The starting design was a nanobody (VHH) set against a largely helical face of its target, an acyl carrier protein from Actinomadura.

Target sequence: MQEHTRQRPTSEALRAMVAEIMEIDVGEVTPEASFPTDLGMDSLQKTAVVVAMEQRFGVTLAPEQAAEARSVDDLLRLVGGEV

Starting nanobody: QVQLQESGGGLVQAGGSLRLSCAASGNTDWIGMQGWYRQAPGKERELVASIQRQEMLPYADSVKGRFTISRDNAKNTVYLQMNSLKPEDTAVYYCAAFLMHHGIGESHRYGVHTYWGQGTQVTVSS

Predicted complex (target, then binder):
Amino acid sequence: MQEHTRQRPTSEALRAMVAEIMEIDVGEVTPEASFPTDLGMDSLQKTAVVVAMEQRFGVTLAPEQAAEARSVDDLLRLVGGEV
Amino acid sequence: QVQLQESGGGLVQAGGSLRLSCAASGNTDWIGMQGWYRQAPGKERELVASIQRQEMLPYADSVKGRFTISRDNAKNTVYLQMNSLKPEDTAVYYCAAFLMHHGIGESHRYGVHTYWGQGTQVTVSS
């Protein structure tokens, strides 16, 4: 019961997660929207996104890589990357 | 559902101190992160300090060395100790909490929900 069903991250799932944390419409969270400048995301909100992503998808992000990611596309590249 | 109640705001002279409290009630077992935000008139809301259960996160540069966040787990209460207050610290201070596993319709999927207090005014006179 501690492990939930793991799903591959998709842009749609990450966009929805970000939108819920930021309390904004998912349409504002385009895949390329900048977390700090376009969405106004602060460090606590970003930490919440990273933690939720790690728990939902069963992934682990290196702290430096997570710190450098600034969009949904960046997060997808870190976890699904090369495709 | 979580409810957050701030207290401790008020009027203080520059150089003074205040301690803000944020008491959480309701189903608090899933609160993962909490923080203090402030919003001055005509400015955007800004994160001031935050805490995850076992780790403090970085403070805003403008308050480093003057503000300290702490948590009393037995009381489900987060504090913001504010020292060496300046007129530019004048703002409404809000407590926020993020629940990592709060149920959303499809309850077997996790979600994140943000809860806010109603705010407490801090006014620092020169």
């Amino acid at each position: 019961m501690q492990e939930h069903t793991r799903q591959r991250p998709t842009s749609e799932a990450l966009r929805a997660m970000v939108a819920e944390i930021m309390e904004i419409d998912v349409g504002e969270v385009t895949p390329e929207a900048s977390f700090p400048t376009d969405l106004g995301m602060d460090s606590l909100q970003k930490t919440a996104v990273v933690v939720a992503m790690e728990q939902r998808f069963g992934v682990t992000l290196a702290p430096e890589q997570a710190a450098e990611a600034r969009s949904v596309d960046d997060l997808l590249r870190l976890v699904g990357g090369e495709v | 559902q979580v409810q957050l109640q701030e207290s401790g705001g008020g009027l203080v002279q520059a150089g003074g101190s205040l301690r803000l409290s944020c008491a959480a009630s309701g189903n608090t077992d899933w609160i993962g992160m909490q923080g203090w935000y402030r919003q001055a008139p005509g400015k955007e809301r800004e994160l001031v300090a935050s805490i995850q259960r076992q780790e403090m996160l970085p403070y805003a540069d403008s308050v480093k060395g003057r503000f300290t966040i702490s948590r009393d787990n037995a009381k489900n209460t987060v504090y913001l100790q504010m020292n060496s207050l300046k007129p530019e610290d004048t703002a409404v201070y809000y407590c926020a909490a993020f629940l990592m596993h709060h149920g959303i319709g499809e309850s077997h999927r996790y979600g994140v929900h943000t809860y806010w207090g109603q705010g407490t005014q801090v006014t620092v006179s020169s």

Residues are numbered sequentially along each chain, not by an antibody scheme. All structures and binding effects here were computed rather than measured.

The nanobody covered a hydrophobic patch formed by the target's Ile21, Leu44, Ala48 and Ala52, using Met33 from CDR1, Ser50 from CDR2, and Phe98, Met100 and Val112 from CDR3. Its framework took part too: Leu47 lay against target Asp42 and Leu44, while Tyr37 and Trp116 hydrogen-bonded to target Asp42 and Glu23, respectively. Elsewhere in CDR3, Thr114 hydrogen-bonded to the backbone of target Ile21, and Arg109 and Tyr110 sat beside target Arg56.

## Mutant 1: position 110

Tryptophan in place of Tyr110, in CDR3, left predicted binding about the same. The larger ring kept tyrosine's contact with target Arg56 and also reached Ala52, but the extra surface apparently counted for little. The starting design remained the running best.

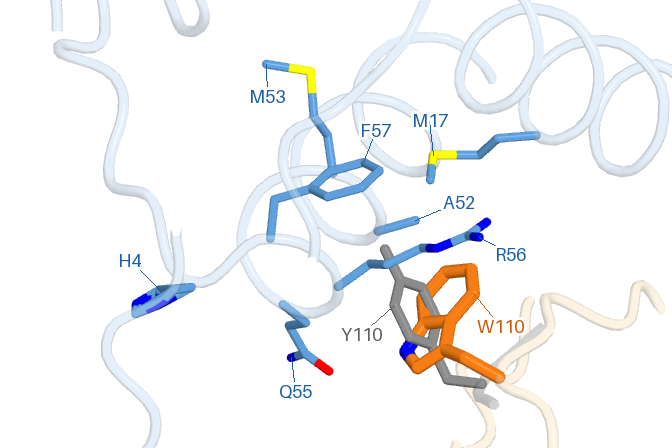
Tryptophan (orange) in place of Tyr110 (gray), with target residues including Ala52, Gln55 and Arg56 in blue. Throughout, dashed lines are the polar contacts of just the one model drawn; only those that persist from model to model count as bonds in the text.

## Mutant 2: positions 35, 57 and 98

Serine in place of Gly35, tryptophan in place of Leu57 and valine in place of Phe98, one in each CDR, came out behind in the prediction. All three original residues had bordered target Leu44, with Phe98 also covering Ile21, Gln45 and Ala48. The mutant could not be placed reliably, so a poorer fit around Leu44 is only a guess.

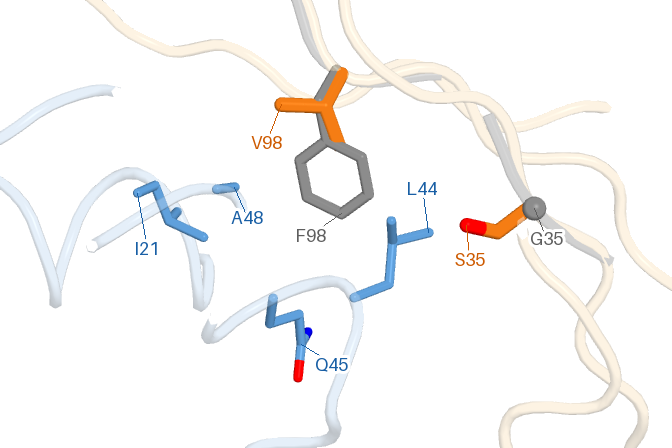
Valine in place of Phe98 and serine in place of Gly35, overlaid on the earlier pose beside target Ile21, Leu44, Gln45 and Ala48.

## Mutant 3: position 109

With threonine in place of Arg109, in CDR3, computed binding hardly moved. The mutation removed a positive charge near the target's Arg56, and threonine found no lasting partner. Any repulsion between the arginines had probably been mild.

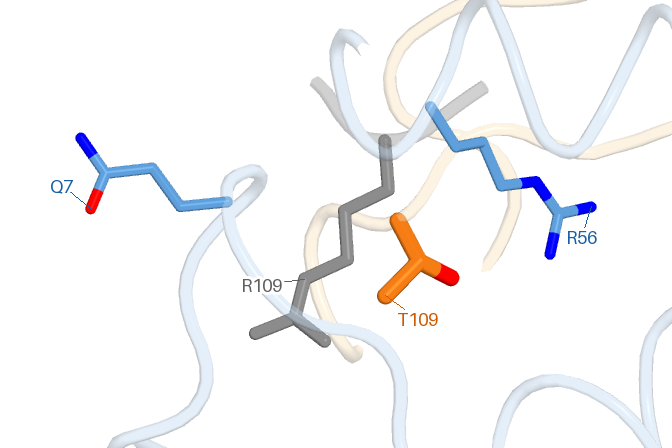
Threonine in place of Arg109, with target Gln7 and Arg56.

## Mutant 4: positions 98, 112 and 114

Predicted binding was weaker with valine in place of Phe98, lysine in place of Val112 and arginine in place of Thr114. These CDR3 residues had all engaged target Ile21. Losing a ring while bringing charges toward that hydrophobic side chain may have hurt, though no dependable model of the complex emerged.

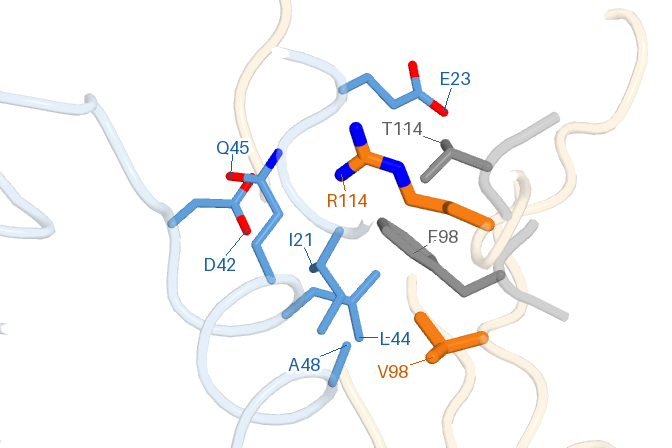
Valine in place of Phe98 and arginine in place of Thr114, with target Ile21, Glu23, Leu44 and Ala48.

## Mutant 5: positions 113 and 114

Arginine in place of His113 and glutamate in place of Thr114 were predicted to destabilize the complex. His113 had only grazed target Glu20, whereas Thr114 had bonded to the Ile21 backbone. Glutamate might forfeit that bond and be repelled by the target's Glu20 and Glu23, but the new arrangement was too uncertain to tell.

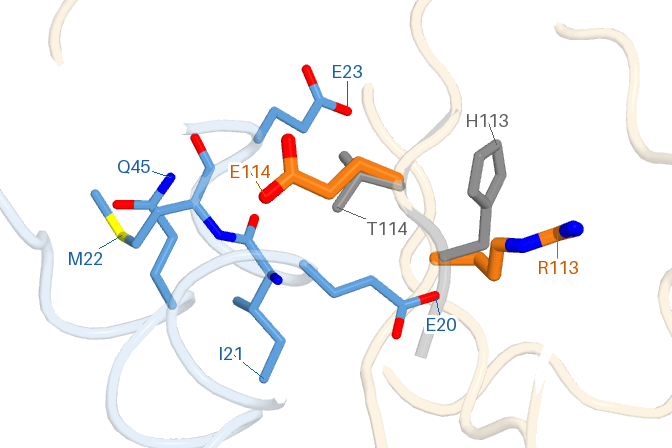
Glutamate in place of Thr114 and arginine in place of His113, laid onto the earlier pose near target Glu20, Ile21 and Glu23.

## Mutant 6: positions 98, 110 and 112

Computed binding went down with leucine in place of Phe98, phenylalanine in place of Tyr110 and leucine in place of Val112. The original side chains had spanned the target from Leu44 across Ile21 to Arg56. All the replacements were hydrophobic, which suggests that shape mattered too, although there was no trustworthy structure to inspect.

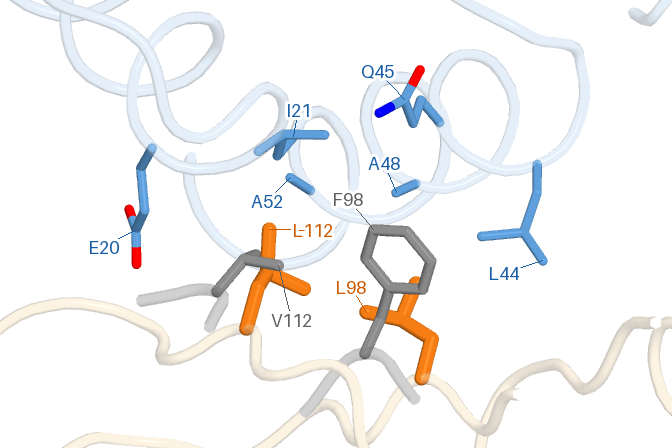
Leucine in place of both Val112 and Phe98, with target Ile21, Leu44, Ala48 and Ala52.

## Mutant 7: positions 100 and 110

Phenylalanine in place of Met100 and isoleucine in place of Tyr110, both in CDR3, came out level in the prediction. Phe100 extended methionine's contact with target Ala48 to Val51 and Ala52, while Ile110 met Gln55 instead of Arg56. The nanobody's Tyr37 also settled against target Leu44, yet the wider coverage brought no net benefit.

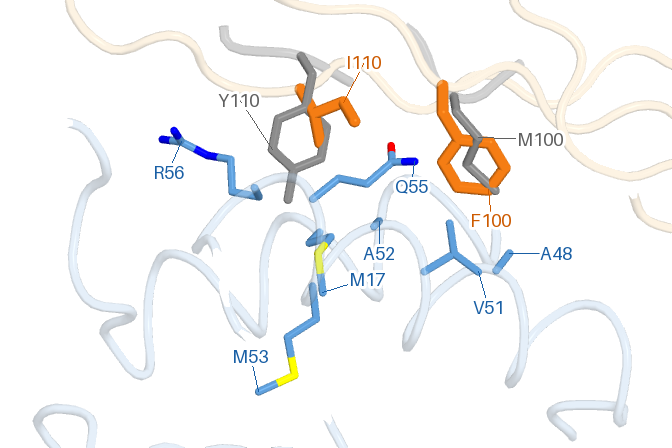
Phenylalanine in place of Met100 and isoleucine in place of Tyr110, with target Ala48, Val51, Ala52 and Gln55.

## Mutant 8: position 50

Arginine in place of Ser50, in CDR2, made predicted binding far weaker. The small serine had sat directly against target Leu44. The mutant's placement was unresolved, but the likely explanation is that a long, charged side chain found neither room nor a suitable partner against that leucine.

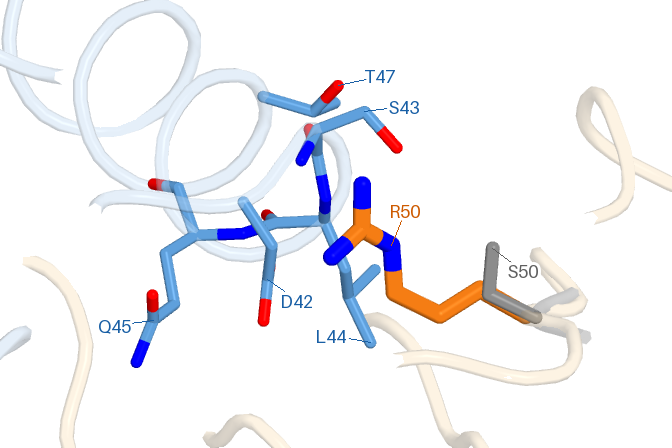
Arginine in place of Ser50, superimposed on the earlier pose with target Asp42, Ser43 and Leu44.

## Mutant 9: positions 104 and 110

Leucine in place of both Ile104 and Tyr110 made little difference to computed binding. CDR3 position 104 had no steady contact before or after. Leu110 kept target Arg56 and added Ala52, while the nanobody's Trp116 lost its hydrogen bond to target Glu23. Position 110 did not appear to need a ring.

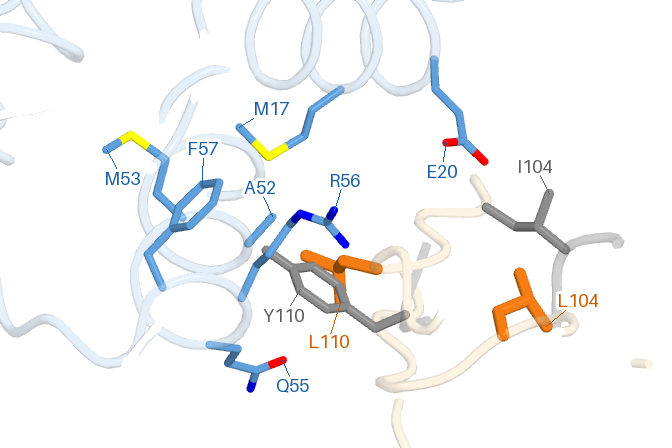
Leucine in place of Tyr110 and Ile104, with target Ala52, Gln55 and Arg56.

## Mutant 10: positions 52 and 58

Tyrosine in place of Gln52 and aspartate in place of Pro58, both in CDR2, came out ahead in the prediction. Proline had made no lasting contact, but Asp58 hydrogen-bonded to target Ser43, a natural partner for a carboxylate. Tyr52 only brushed target Val51, much as glutamine had, and Tyr37 gained contact with target Leu44. The new bond is a plausible cause, though neither mutation was tested alone. Both were carried into the new running best.

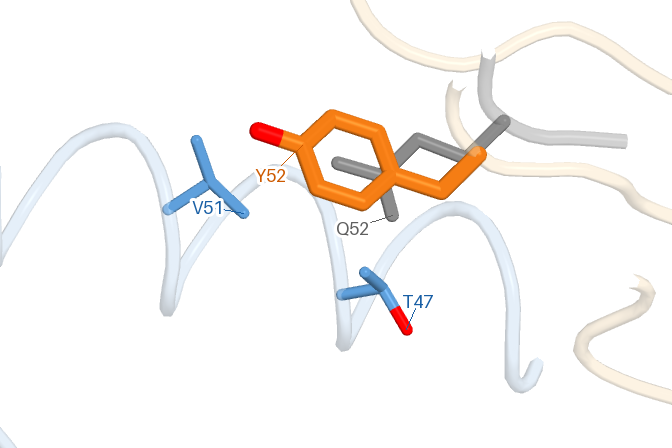
Tyrosine in place of Gln52, with target Thr47 and Val51.

## Mutant 11: positions 33, 109 and 114

Valine in place of Met33, isoleucine in place of Arg109 and phenylalanine in place of Thr114 were predicted to stabilize the complex, and this became the running best. Val33 kept target Leu44 and Thr47 but gave up Ala48 and Val51. Ile109 had no steady partner, and Phe114 touched the target only lightly, as Thr114 by then had. Elsewhere, Leu47 reached target Ser43 and Met100 reached target Val51, while Trp116 lost its bond to target Glu23. These mixed changes did not clearly explain the gain.

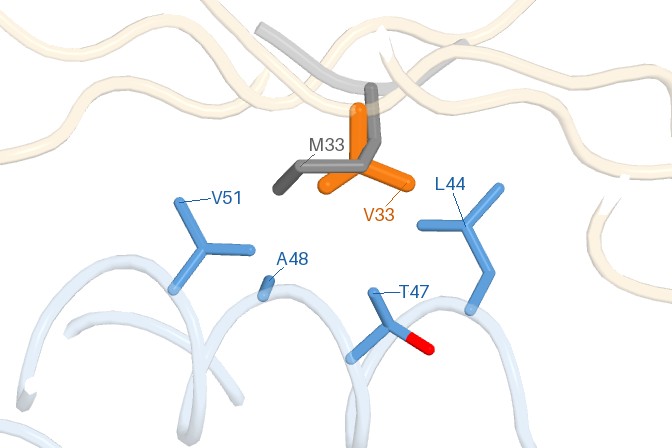
Valine in place of Met33, with target Leu44, Thr47, Ala48 and Val51.

## Mutant 12: positions 98 and 112

Predicted binding was essentially unchanged with valine in place of Phe98 and lysine in place of Val112. Val98 retained target Ala48 but lost Ile21. Val112 had by now been resting on target Glu20, with a backbone hydrogen bond to it, whereas lysine merely skimmed Glu23. The nanobody shifted and Met100 met target Ala48, which may have compensated.

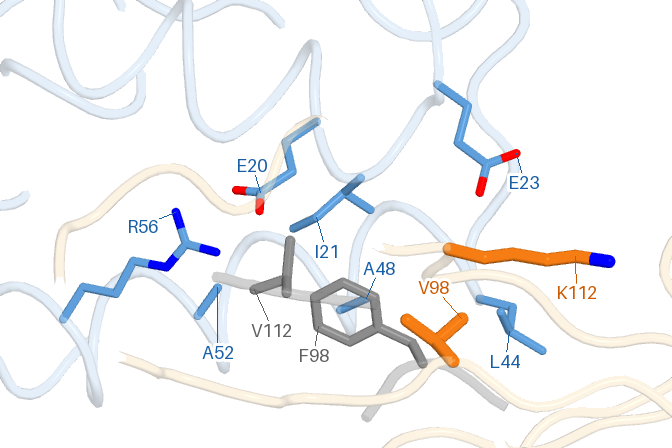
Valine in place of Phe98 and lysine in place of Val112, with target Glu20, Ile21, Glu23 and Ala48.

## Mutant 13: positions 28 and 112

Isoleucine in place of Thr28, in CDR1, and phenylalanine in place of Val112 roughly tied with the running best in the prediction. Position 28 stayed out of the interface. Phe112 preserved the interactions with target Glu20 and added Ile21, Ala52 and Arg56. The pose also moved, bringing Tyr52 onto target Thr47 and taking Met100 off target Val51, so gains and losses perhaps cancelled.

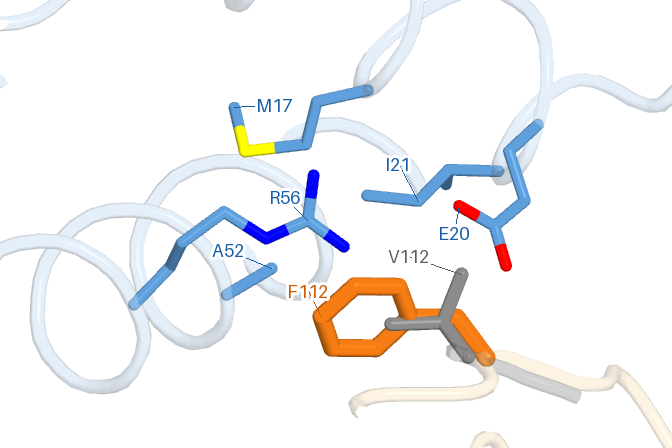
Phenylalanine in place of Val112, with target Glu20, Ile21, Ala52 and Arg56.

## Mutant 14: positions 98 and 107

With lysine in place of Phe98 and leucine in place of Ser107, both in CDR3, computed binding fell sharply. Phe98 had covered target Ile21 and Ala48, while Ser107 had no persistent contact. Burying a charge on that nonpolar patch is the likelier cause, but the mutations came together and gave no reliable structure.

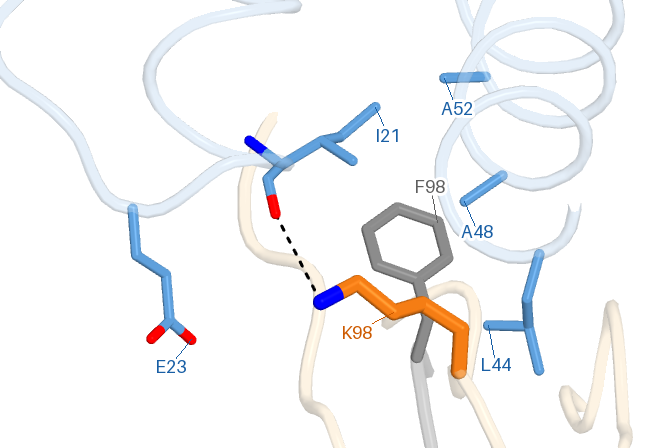
Lysine in place of Phe98, with target Ile21, Leu44, Ala48 and Ala52.

## Mutant 15: position 112

Tyrosine in place of Val112 made predicted binding stronger and was carried forward. The backbone hydrogen bond and packing with target Glu20 survived, and the ring now also lay across Met17, Ile21 and Ala52. The nanobody's Phe114 gained target Gln45 as well. Tyrosine seems to have bridged helical surfaces that valine was too short to span. Phenylalanine had brought no such gain, so the hydroxyl may matter, although that mutant also had a second mutation and a shifted pose.

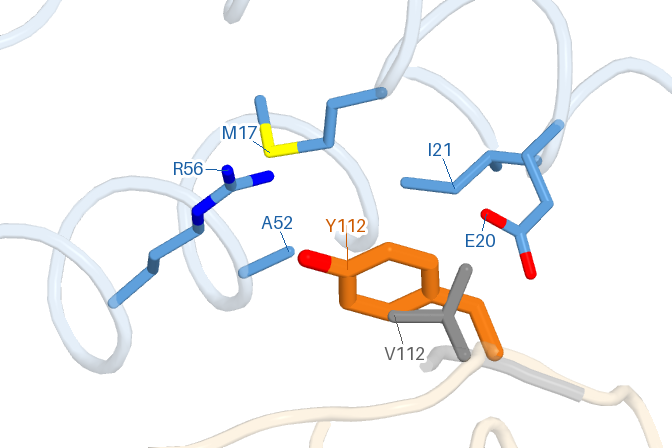
Tyrosine in place of Val112, with target Met17, Glu20, Ile21 and Ala52.

## Mutant 16: position 114

Computed binding held about steady with methionine in place of Phe114. In the running best, the ring had touched target Ile21, Leu44, Gln45 and Ala48, of which methionine kept only Leu44. Val33 also lost target Ala48, and Phe98 lost target Ala52. The contacts did not explain why this cost so little, and phenylalanine stayed.

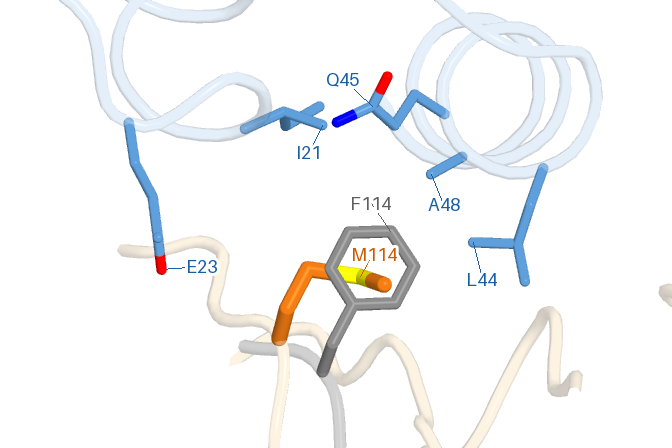
Methionine in place of Phe114, with target Ile21, Leu44, Gln45 and Ala48.

## Mutant 17: positions 52 and 113

Threonine in place of Tyr52 and lysine in place of His113 sent computed binding up, giving a new running best. Tyr52 had leaned on target Val51, whereas threonine scarcely reached Thr47, and neither residue at 113 made steady contact. Lysine may have offered longer-range attraction to the target's Glu20 and Glu23, but direct contacts did not account for the result.

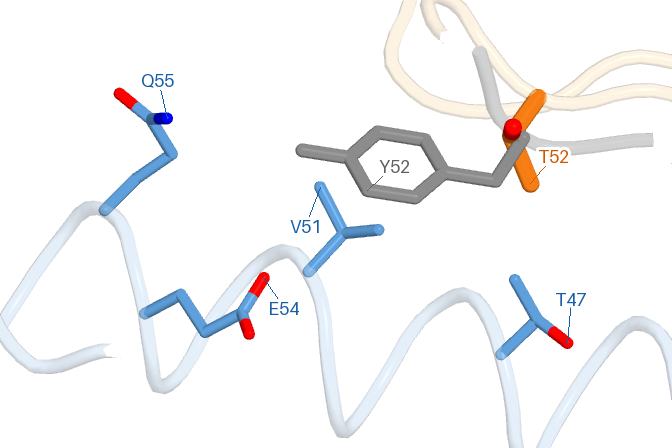
Threonine in place of Tyr52, with target Thr47, Val51, Glu54 and Gln55.

## Mutant 18: positions 32 and 98

Leucine in place of both Gly32, in CDR1, and Phe98 came out far behind in the prediction. Leu98 held target Ile21 and Ala48 but lost Ala52. Leu32 pressed against target Val51 and Ala52, where glycine had hardly made contact. Meanwhile Met100 lost target Val51 and Ile109 lost target Gln55, though Tyr110 gained target Arg56. Crowding by Leu32 and removal of the ring could each have contributed.

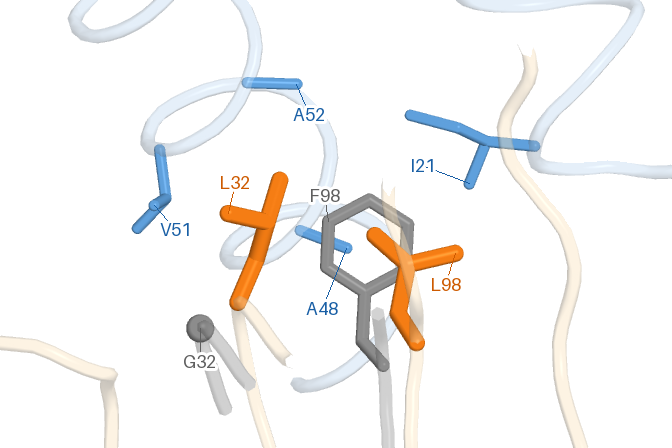
Leucine in place of Phe98 and Gly32, with target Ile21, Ala48, Val51 and Ala52.

## Mutant 19: positions 98, 99 and 109

Leucine in place of Phe98, with valine in place of both Leu99 and Ile109, was predicted to destabilize the complex severely. Leu98 again fell short of target Ala52, Val109 lost target Gln55, and position 99 had no stable contact either way. Leu47 came off target Asp42, while Trp30 and Phe114 picked up target Gln55 and Ala48, respectively. Sharing Leu98 with the previous mutant casts suspicion on that mutation without isolating it.

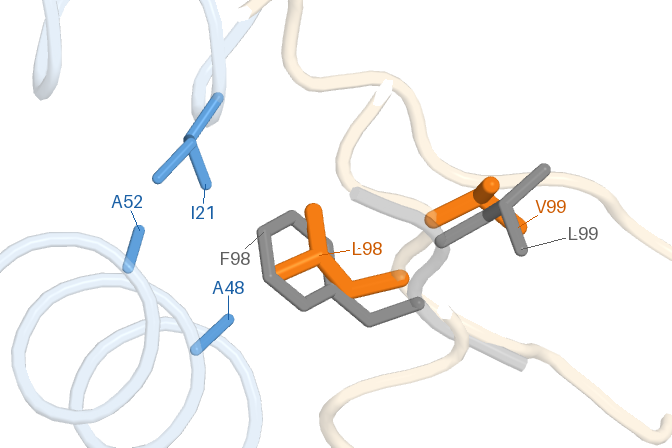
Leucine in place of Phe98 and valine in place of Leu99, with target Ile21, Ala48 and Ala52.

## The final design and the target's preferences

The overall best was mutant 17, with far stronger predicted binding than the start. It carried Val33, Thr52, Asp58, Ile109, Tyr112, Lys113 and Phe114, and its interface was modelled with confidence.

Final nanobody: QVQLQESGGGLVQAGGSLRLSCAASGNTDWIGVQGWYRQAPGKERELVASITRQEMLDYADSVKGRFTISRDNAKNTVYLQMNSLKPEDTAVYYCAAFLMHHGIGESHIYGYKFYWGQGTQVTVSS

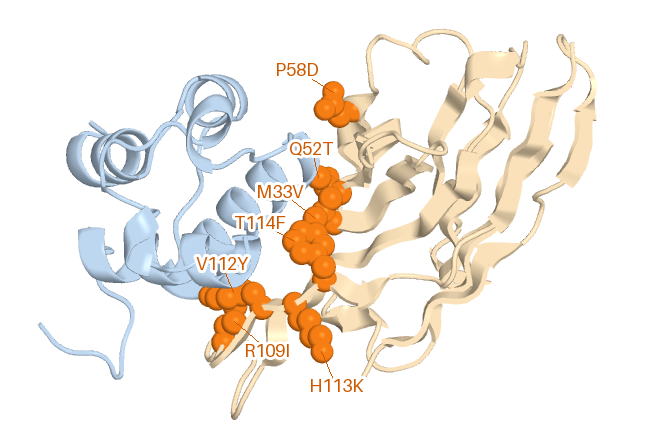
The final complex, with the target in pale blue, the nanobody in pale orange and side chains that differ from the start as orange spheres.

The predictions favor a well-fitted hydrophobic cover for the target's Ile21, Leu44, Ala48, Val51 and Ala52, supplied here by the nanobody's Val33, Leu47, Phe98, Met100, Tyr112 and Phe114. Tyrosine at 112 has the clearest support, as the only gain traced to a single mutation. Phenylalanine is the safest choice at 98, although it was never replaced alone and valine was tolerated once in a shifted pose. Around this core, the favored design has hydrogen bonds from Tyr37 to target Asp42, from Asp58 to target Ser43, and through the backbone between position 112 and target Glu20.

There is more freedom at 110, which accepted several large hydrophobic residues, and at 114, where methionine matched phenylalanine. The predictions argue for keeping serine rather than a bulky, charged residue at 50 and, less certainly, for avoiding lysine or leucine at 98, glutamate at 114 and added bulk at 32. Simply touching more of the target was often not enough to raise computed binding.